# Fitting a nanobody to the helices of ribosomal protein bS20

How can a binder grip a surface on which greasy side chains lie among charged ones? Covering nonpolar groups releases ordered water, but covering a charge is costly unless a partner replaces that water. The helical site on small ribosomal subunit protein bS20 from Bacteroidota posed this problem.

Target sequence: MANHKSALKRIRSNEAKRLRNRYQAKTTRTFIKRLRNTEDKAAAQELLKEVTSMLDKLAKKNIIHKNNAANKKSKLTKMVNALG

Starting nanobody (VHH): QVQLVETGGGLVQAGGSLRLSCAASGNISSLKAMGWFRQAPGKQRELVAAIYYFGIEMYADSVKGRFTISRDNTKGSVYLQMNSLKPEDTAVYYCAADDRVSFGFEYDYWGRGTQVTVSS

Folding the sequences together gives this model.
Amino acid sequence: MANHKSALKRIRSNEAKRLRNRYQAKTTRTFIKRLRNTEDKAAAQELLKEVTSMLDKLAKKNIIHKNNAANKKSKLTKMVNALG
Amino acid sequence: QVQLVETGGGLVQAGGSLRLSCAASGNISSLKAMGWFRQAPGKQRELVAAIYYFGIEMYADSVKGRFTISRDNTKGSVYLQMNSLKPEDTAVYYCAADDRVSFGFEYDYWGRGTQVTVSS
Repeated sequence: MANHKSALKRIRSNEAKRLRNRYQAKTTRTFIKRLRNTEDKAAAQELLKEVTSMLDKLAKKNIIHKNNAANKKSKLTKMVNALG
Repeated sequence: QVQLVETGGGLVQAGGSLRLSCAASGNISSLKAMGWFRQAPGKQRELVAAIYYFGIEMYADSVKGRFTISRDNTKGSVYLQMNSLKPEDTAVYYCAADDRVSFGFEYDYWGRGTQVTVSS
């Protein structure tokens, strides 16, 4: 028989995790949007490092699939390399 | 090694404005993220706004269009301009900062908080 207090703790912990995951995903999308609007190559290269780290962390936490993270990193890297 | 002190809280009527200030001291040149969180009694602490070292800004949906975050990189200060205040904005507001782009609630440095009370 499951402990009633233990079940309540799991519910609250899962809610906190969902909120953190949502914030992390939103932050990553915001950084990607800024990167796509960055025309200076040096600034874009620095921002790409942060975006790459964010995508890797989201994939490690299973917030996004690893293939989706790899595809986004590849496309963004090609975009940054093409800047003048 | 970073200390944060909030000022600017107080009592204001609904529809009014307040400007919160957060003074940072210590090893502030390495800070990549600063932000404002708030907590009303009995509620979870929530992000209000954050600013990152690239000038990227984030806002909670509930404050977007009414609140503006800004940062003086030279002084390490961060500000929150709060316009069109509502009673639901009543909370303790905390300044937070981190040496990394912390994209969760895992900020290493926190201020003591300042009370904001919005009366109807």

All structures and binding effects here were model predictions, and experiments might show something different. Numbering runs sequentially along each chain and follows no antibody scheme.

At the start, the binder's CDR2 loop lay along the target from Tyr23 to Arg34 and reached Glu46, Leu47 and Glu50. CDR3 spanned the target's Arg20, Tyr23 and Gln24 and the stretch from Glu50 to Leu58. Each trial mutated the best design so far, called the parent. Mutated residues always belong to the binder.

## CDR2 and CDR3 across the helical face

Trial 1 combined Tyr53 to Thr in CDR2 with Ser102 to Met in CDR3, and was predicted to be beneficial. Thr53 gave up the tyrosine's hydrogen bond to target Glu50. Ser102 had only grazed target Tyr23, whereas methionine lay against target Gln24 and Lys57. Its added nonpolar reach may have outweighed the losses, which included binder Phe103 leaving target Met54 and Leu58. This design became the parent.

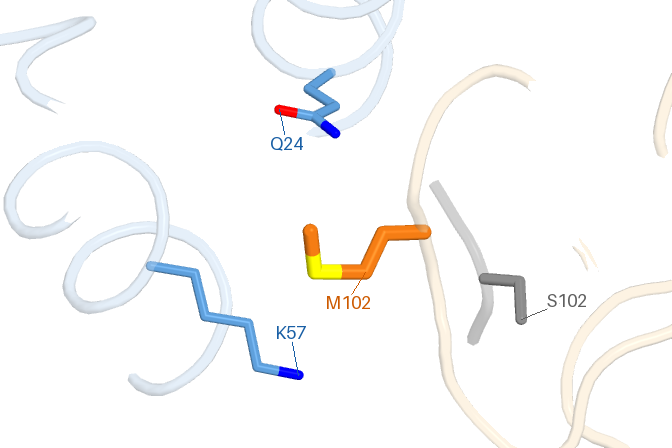
Ser102 to Met beside target Gln24 and Lys57, with the old side chain gray, the new one orange and target residues blue. The close-ups each come from a single predicted structure, whose polar contacts are dashed; a bond that most other predictions lack is treated as absent in the text.

In trial 2, Tyr52 to Ile and Met58 to Leu in CDR2, with Phe105 to His in CDR3, came out far behind in the prediction. The original residues had covered target Thr27 and Phe31, Lys26 and Thr27, and Leu19, Arg20 and Tyr23, respectively. The mutant could not be placed reliably, so no particular contact could be blamed.

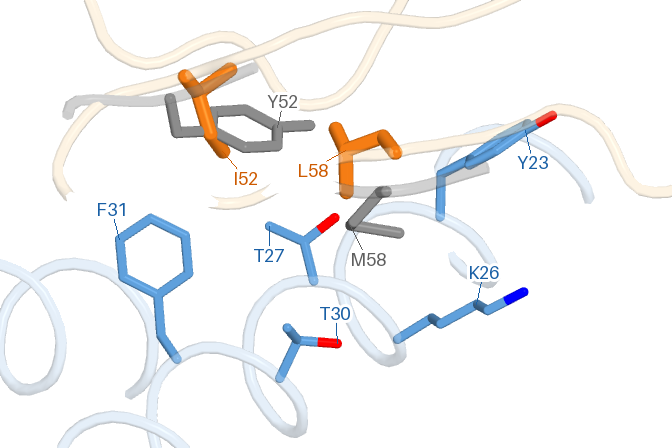
Met58 to Leu and Tyr52 to Ile with target Tyr23, Lys26, Thr27, Thr30 and Phe31.

Trial 3 made Tyr52 to Phe, Arg100 to Lys and Val101 to Ile, and predicted affinity was higher. Phe52 still covered target Thr27 and Phe31, perhaps more comfortably without a hydroxyl to satisfy. Ile101 kept target Phe31 and Glu50 but lost Met54, while Lys100 had no lasting partner. Binder Tyr107 also gained contact with target Tyr23. All three mutations were carried forward, their individual shares unknown.

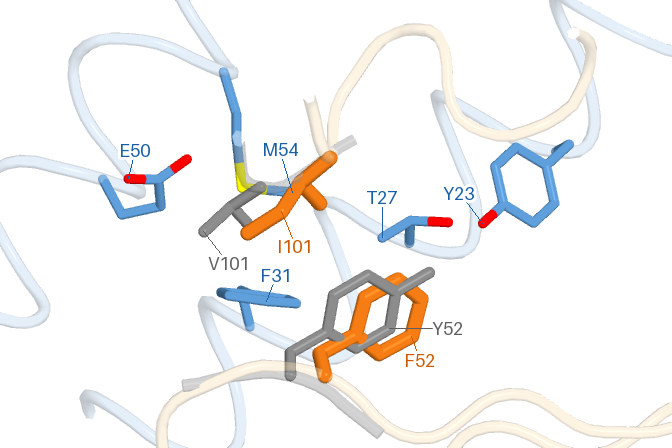
Val101 to Ile and Tyr52 to Phe with target Tyr23, Thr27, Phe31, Glu50 and Met54.

Trial 4 changed CDR3 with Phe105 to Leu, Glu106 to Asp and Tyr107 to Trp, giving an expected stronger binder. Phe105 had touched target Leu19, and leucine reached Tyr23 as well. Asp106 lost the salt bridge to target Arg20, and Trp107 lost the hydrogen bond to target Tyr23. Those exposed polar links were apparently dispensable, possibly because water competes for them. This became the parent.

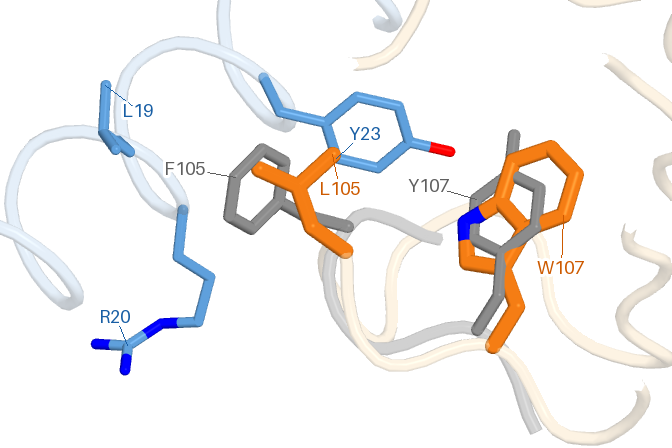
Phe105 to Leu and Tyr107 to Trp with target Leu19, Arg20 and Tyr23.

## Around target Phe31 and its neighbors

Trial 5, with Phe54 to Val, Ile101 to Lys and Leu105 to Ala, was predicted to be strongly deleterious. Val54 touched target Phe31 but lost the ring's contacts with Glu46 and Leu47 and the backbone hydrogen bond to Arg34. Ala105 exchanged target Leu19 and Tyr23 for Arg20. Lys101 formed a salt bridge with target Glu50 but left Phe31, and the new charge pair evidently did not repay the combined losses.

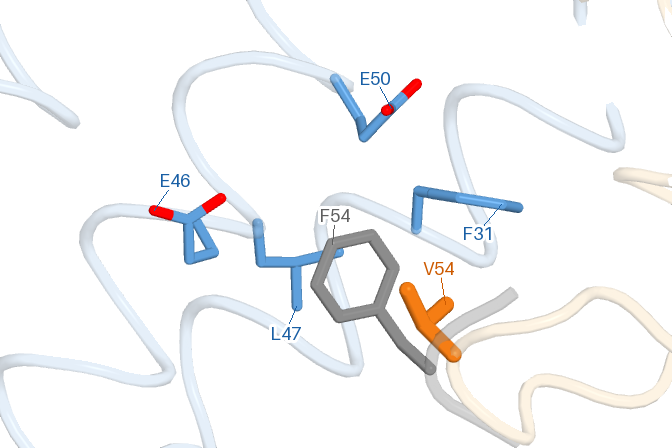
Phe54 to Val with target Phe31, Glu46, Leu47 and Glu50.

Trial 6 paired Phe52 to Tyr with Met102 to Thr, and predicted affinity was much lower. Either ring at 52 covered target Thr27 and Phe31. Met102, however, had touched target Gln24, Met54, Lys57 and Leu58 and made a backbone hydrogen bond to Gln24. Threonine kept none of this, making the shorter side chain the likelier cause.

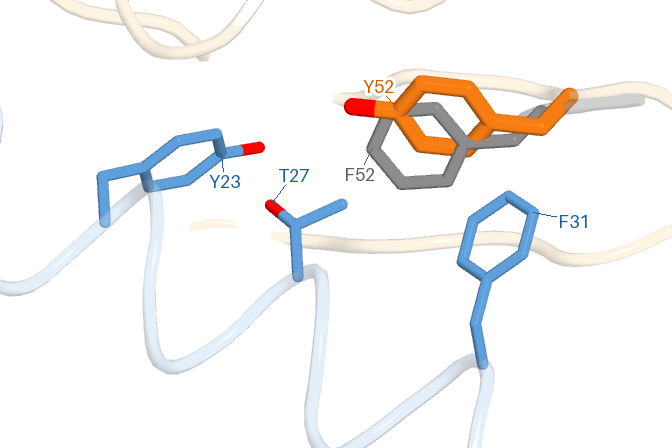
Phe52 to Tyr with target Tyr23, Thr27 and Phe31.

Three CDR2 mutations in trial 7, Phe54 to Tyr, Ile56 to Met and Tyr59 to Ile, came out far behind in the prediction. Met56 added target Thr30, and Ile59 preserved the backbone hydrogen bond to target Lys26. Tyr54 kept target Leu47 but lost Glu46, and binder Gly55 lost its hydrogen bond to target Arg34. The extra hydroxyl may have disturbed the loop's seating.

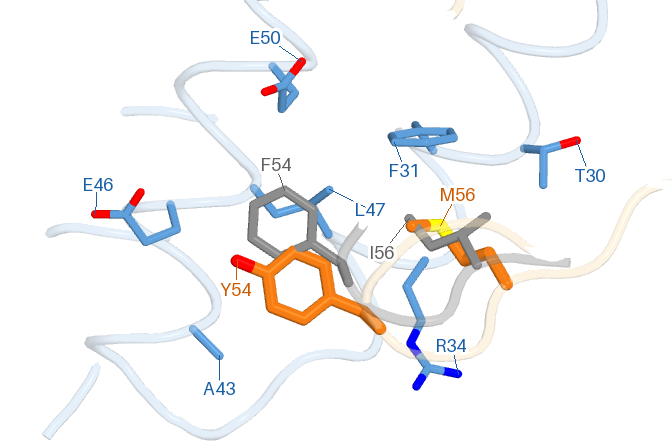
Phe54 to Tyr and Ile56 to Met with target Thr30, Phe31, Arg34, Ala43, Glu46, Leu47 and Glu50.

Trial 8 introduced Phe54 to Leu, Ile101 to Tyr and Leu105 to Phe, yielding an expected much weaker binder. Leu54 held target Arg34 through its backbone but reached neither Glu46 nor Leu47. Tyr101 lost the backbone hydrogen bond to target Tyr23, and Phe105 lost target Leu19. All three replacements could offer nonpolar surface, so shape probably mattered too.

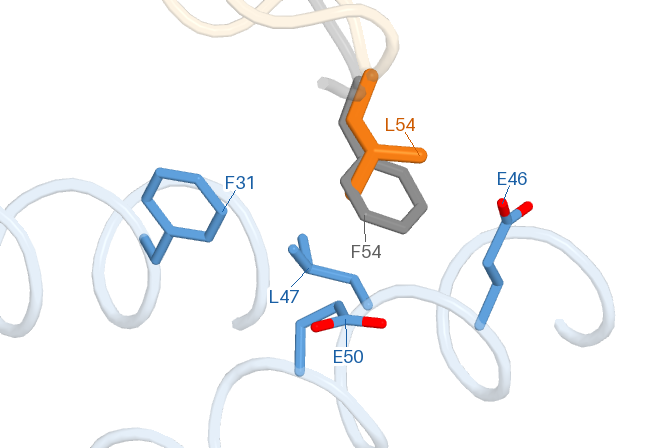
Phe54 to Leu with target Phe31, Glu46, Leu47 and Glu50.

## The loops beside target Tyr23 and Gln24

In trial 9, Met102 to Val and Leu105 to Phe were together predicted to be very harmful. Like threonine, valine lost the methionine's hold on target Gln24, Met54, Lys57 and Leu58, which suggested that a short, branched side chain could not span this patch. Phe105 retained target Leu19 but lost Tyr23.

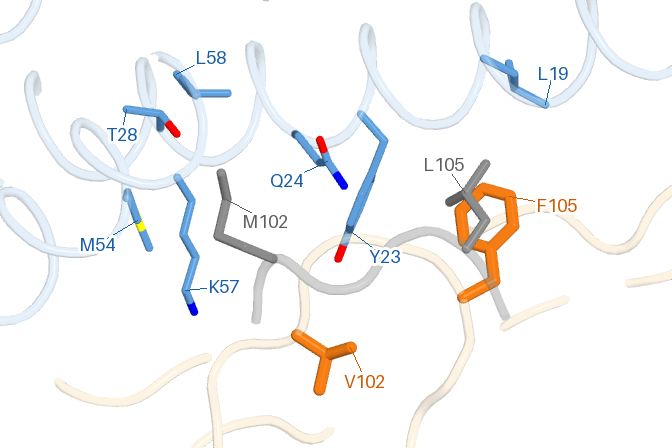
Met102 to Val and Leu105 to Phe with target Leu19, Tyr23, Gln24, Thr28, Met54, Lys57 and Leu58.

Trial 10 brought together Phe52 to Tyr, Ile101 to Met and Gly104 to Ile, and predicted affinity was lower. Tyr52 gained a hydrogen bond to target Tyr23, while Met101 lost the backbone bond to that residue but kept target Phe31 and Glu50. Ile104 leaned on target Arg20, which glycine had only brushed. These contacts did not clearly explain the decline.

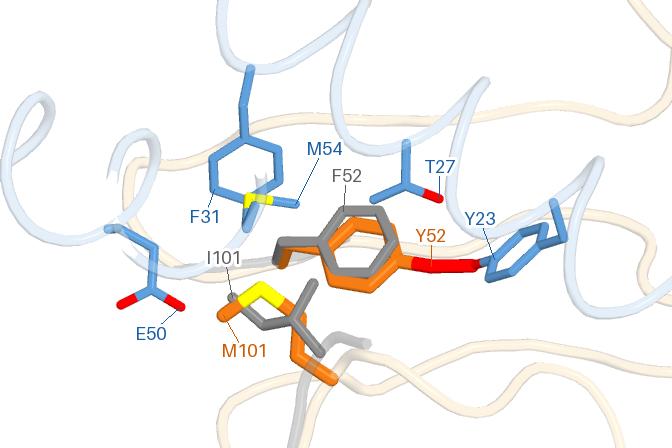
Ile101 to Met and Phe52 to Tyr with target Tyr23, Thr27, Phe31, Glu50 and Met54.

For trial 11, Met58 to Glu, Ile101 to Trp and Trp107 to His came out behind in the prediction. The binder shifted, with Trp101 leaving target Phe31 and Glu50 for Gln24, Thr27, Met54 and Lys57. Glu58 hydrogen-bonded to target Thr27 and Thr30 but abandoned Tyr23 and Lys26, and His107 had no stable contact. Binder Asp61 lost its salt bridge to target Lys26. The bulky tryptophan may have forced a less favorable arrangement.

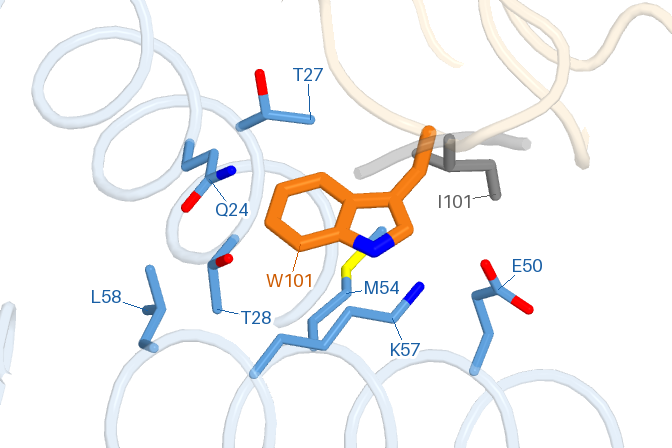
Ile101 to Trp with target Gln24, Thr27, Thr28, Glu50, Met54, Lys57 and Leu58.

## The aromatic positions of CDR2

Trial 12 joined Phe52 to Tyr with Phe54 to Gly and was predicted to be strongly deleterious. Tyr52 kept its neighbors and added a hydrogen bond to target Tyr23. Gly54 retained the backbone bond to target Arg34 but left Glu46 and Leu47 uncovered. As with Leu54, that bond alone seemed unable to replace the ring.

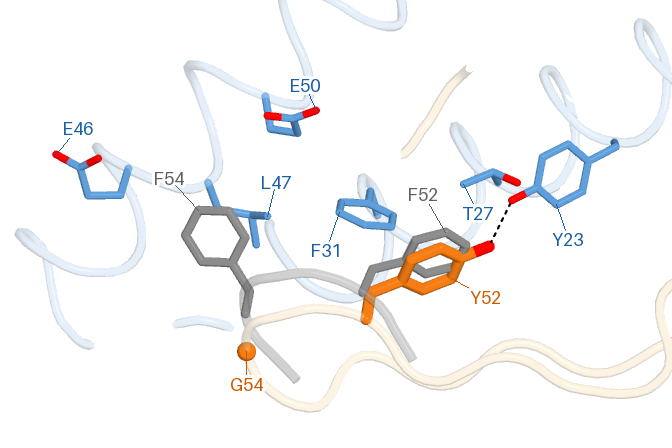
Phe52 to Tyr and Phe54 to Gly with target Tyr23, Thr27, Phe31, Glu46, Leu47 and Glu50.

A much weaker binder was expected from trial 13, which made Phe52 to Leu, Tyr59 to Glu and Met102 to Arg. No dependable binding geometry emerged, leaving the cause uncertain. Arginine did put a positive charge where methionine had touched target Met54, Leu58 and the positively charged Lys57, a plausible mismatch.

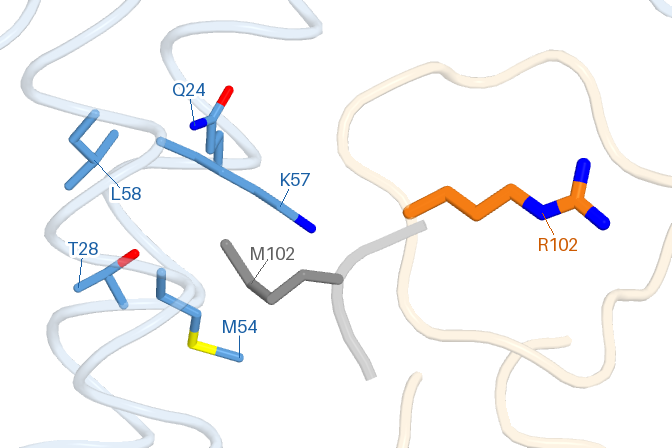
Met102 to Arg with target Gln24, Thr28, Met54, Lys57 and Leu58.

Trial 14 made Phe52 to Val and Gly55 to Tyr, and predicted affinity fell sharply. Val52 touched target Phe31 but no longer Thr27. Tyr55 kept the backbone hydrogen bond to target Arg34 without adding side-chain contact. Lost coverage at 52 or lost glycine flexibility at 55 could have been responsible.

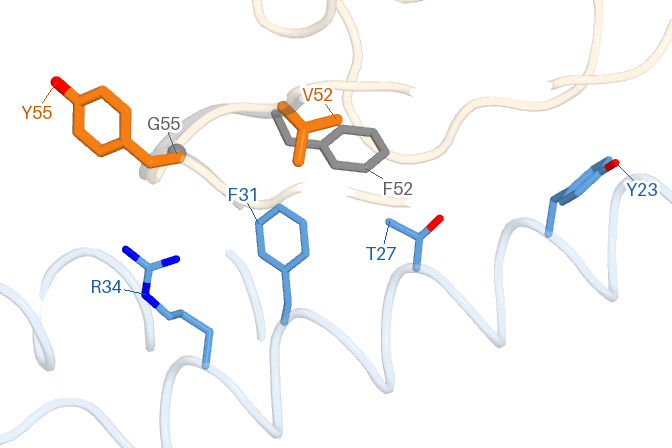
Phe52 to Val and Gly55 to Tyr with target Tyr23, Thr27, Phe31 and Arg34.

## Along the target helix from Leu19 to Thr30

Trial 15 combined Lys100 to Gln with Phe103 to Tyr and was predicted to be helpful. Neither residue at 100 held the target, and both rings at 103 only skimmed target Arg20 and Gln24. Elsewhere, binder Phe52 gained target Tyr23 and binder Met58 gained target Thr30. Removing a positive charge near this basic target may have helped, though the local contacts offered no explanation. This became the parent.

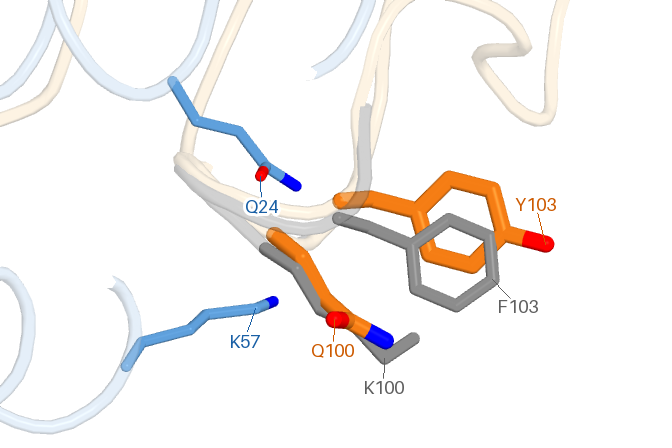
Phe103 to Tyr and Lys100 to Gln with target Gln24 and Lys57.

Trial 16, with Glu57 to Gln and Gly104 to Met, came out far behind in the prediction. Position 57 stayed marginal to target Thr30. Met104 pressed against target Tyr23, while binder Leu105 lost that residue and binder Met102 lost target Thr27. Binder Lys32 gained a salt bridge to target Glu50, but binder Asp61 lost its own to target Lys26. A side chain at 104 may have crowded the loop.

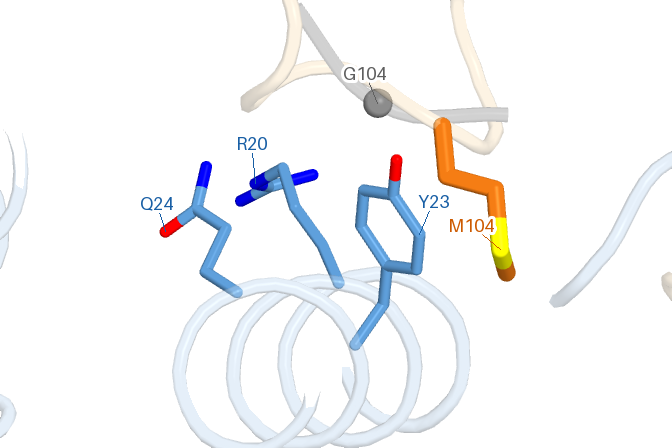
Gly104 to Met with target Arg20, Tyr23 and Gln24.

In trial 17, Met58 to Arg, Gly104 to Ser and Leu105 to Lys were predicted to be very harmful. Arg58 hydrogen-bonded to target Thr27 but brought a like charge beside target Lys26, which lost its links to binder Tyr59 and Asp61. Lys105 gave up target Leu19 and Tyr23. Ser104 gained a backbone hydrogen bond to target Arg20, probably small compensation for repulsion and lost nonpolar contact.

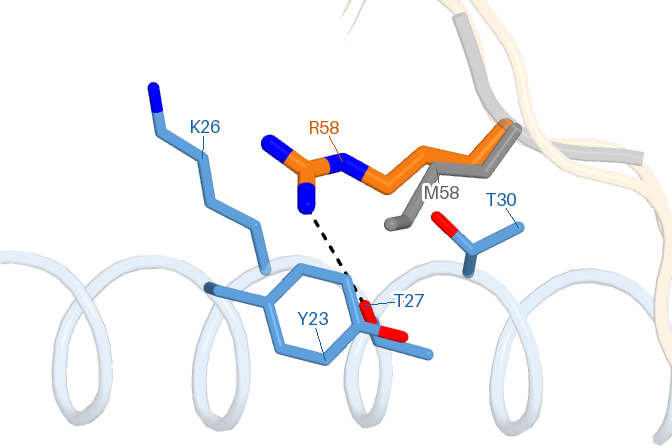
Met58 to Arg with target Tyr23, Lys26, Thr27 and Thr30.

Trial 18 made Tyr103 to Phe and Leu105 to Phe, and predicted affinity was much lower. Position 103 remained peripheral, while Phe105 kept target Tyr23 but lost Leu19. Binder Phe52 and Ile101 lost their contacts with target Tyr23, and binder Met102 lost target Thr27. The ring at 105 may have unsettled its neighbors, although the reversion at 103 could also have contributed.

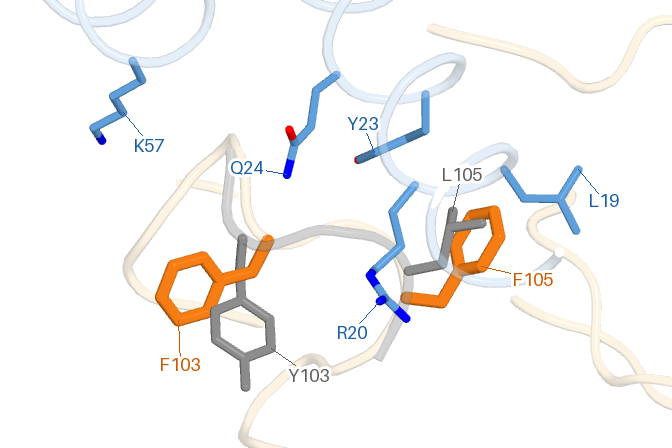
Tyr103 to Phe and Leu105 to Phe with target Leu19, Arg20, Tyr23, Gln24 and Lys57.

## The whole interface

The best design came from trial 15 and carried the mutations of trials 1, 3, 4 and 15. It came out far ahead of the starting nanobody in the prediction, with a confidently modelled interface.

Final sequence: QVQLVETGGGLVQAGGSLRLSCAASGNISSLKAMGWFRQAPGKQRELVAAIFTFGIEMYADSVKGRFTISRDNTKGSVYLQMNSLKPEDTAVYYCAADDQIMYGLDWDYWGRGTQVTVSS

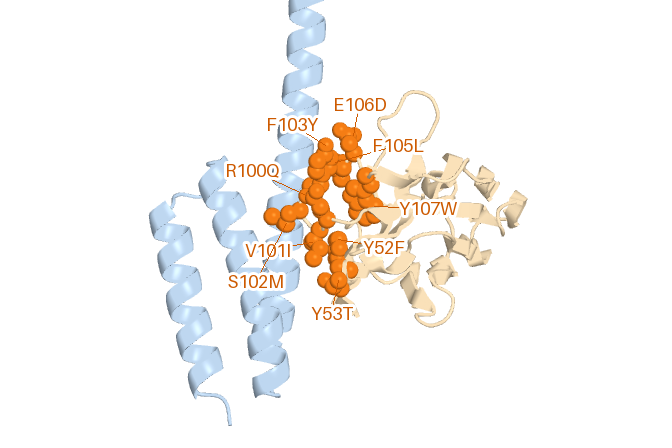
The final complex, with the target pale blue, the binder pale orange and side chains that differ from the start as orange spheres.

Because mutations came in groups, preferences at single positions remained inferences. In CDR2, the predictions favored Phe52 across target Tyr23, Thr27 and Phe31, Phe54 against target Glu46 and Leu47, and Ile56 beside target Phe31 and Arg34. They favored an uncharged, flexible Met58 along the helix from target Tyr23 to Thr30. Backbone hydrogen bonds from binder positions 54 and 55 to target Arg34 and from 59 to target Lys26 accompanied this packing, as did the salt bridge from binder Asp61 to target Lys26.

In CDR3, the predictions favored a compact, nonpolar Ile101 against target Phe31 and Glu50, a long Met102 reaching target Met54 and Leu58, glycine at 104, and Leu105 bridging target Leu19 and Tyr23. They disfavored designs that replaced the ring at 54, shortened 102, enlarged 104, placed positive charge beside target Lys26 or Lys57, or traded well-fitted nonpolar contact for a new hydrogen bond or salt bridge.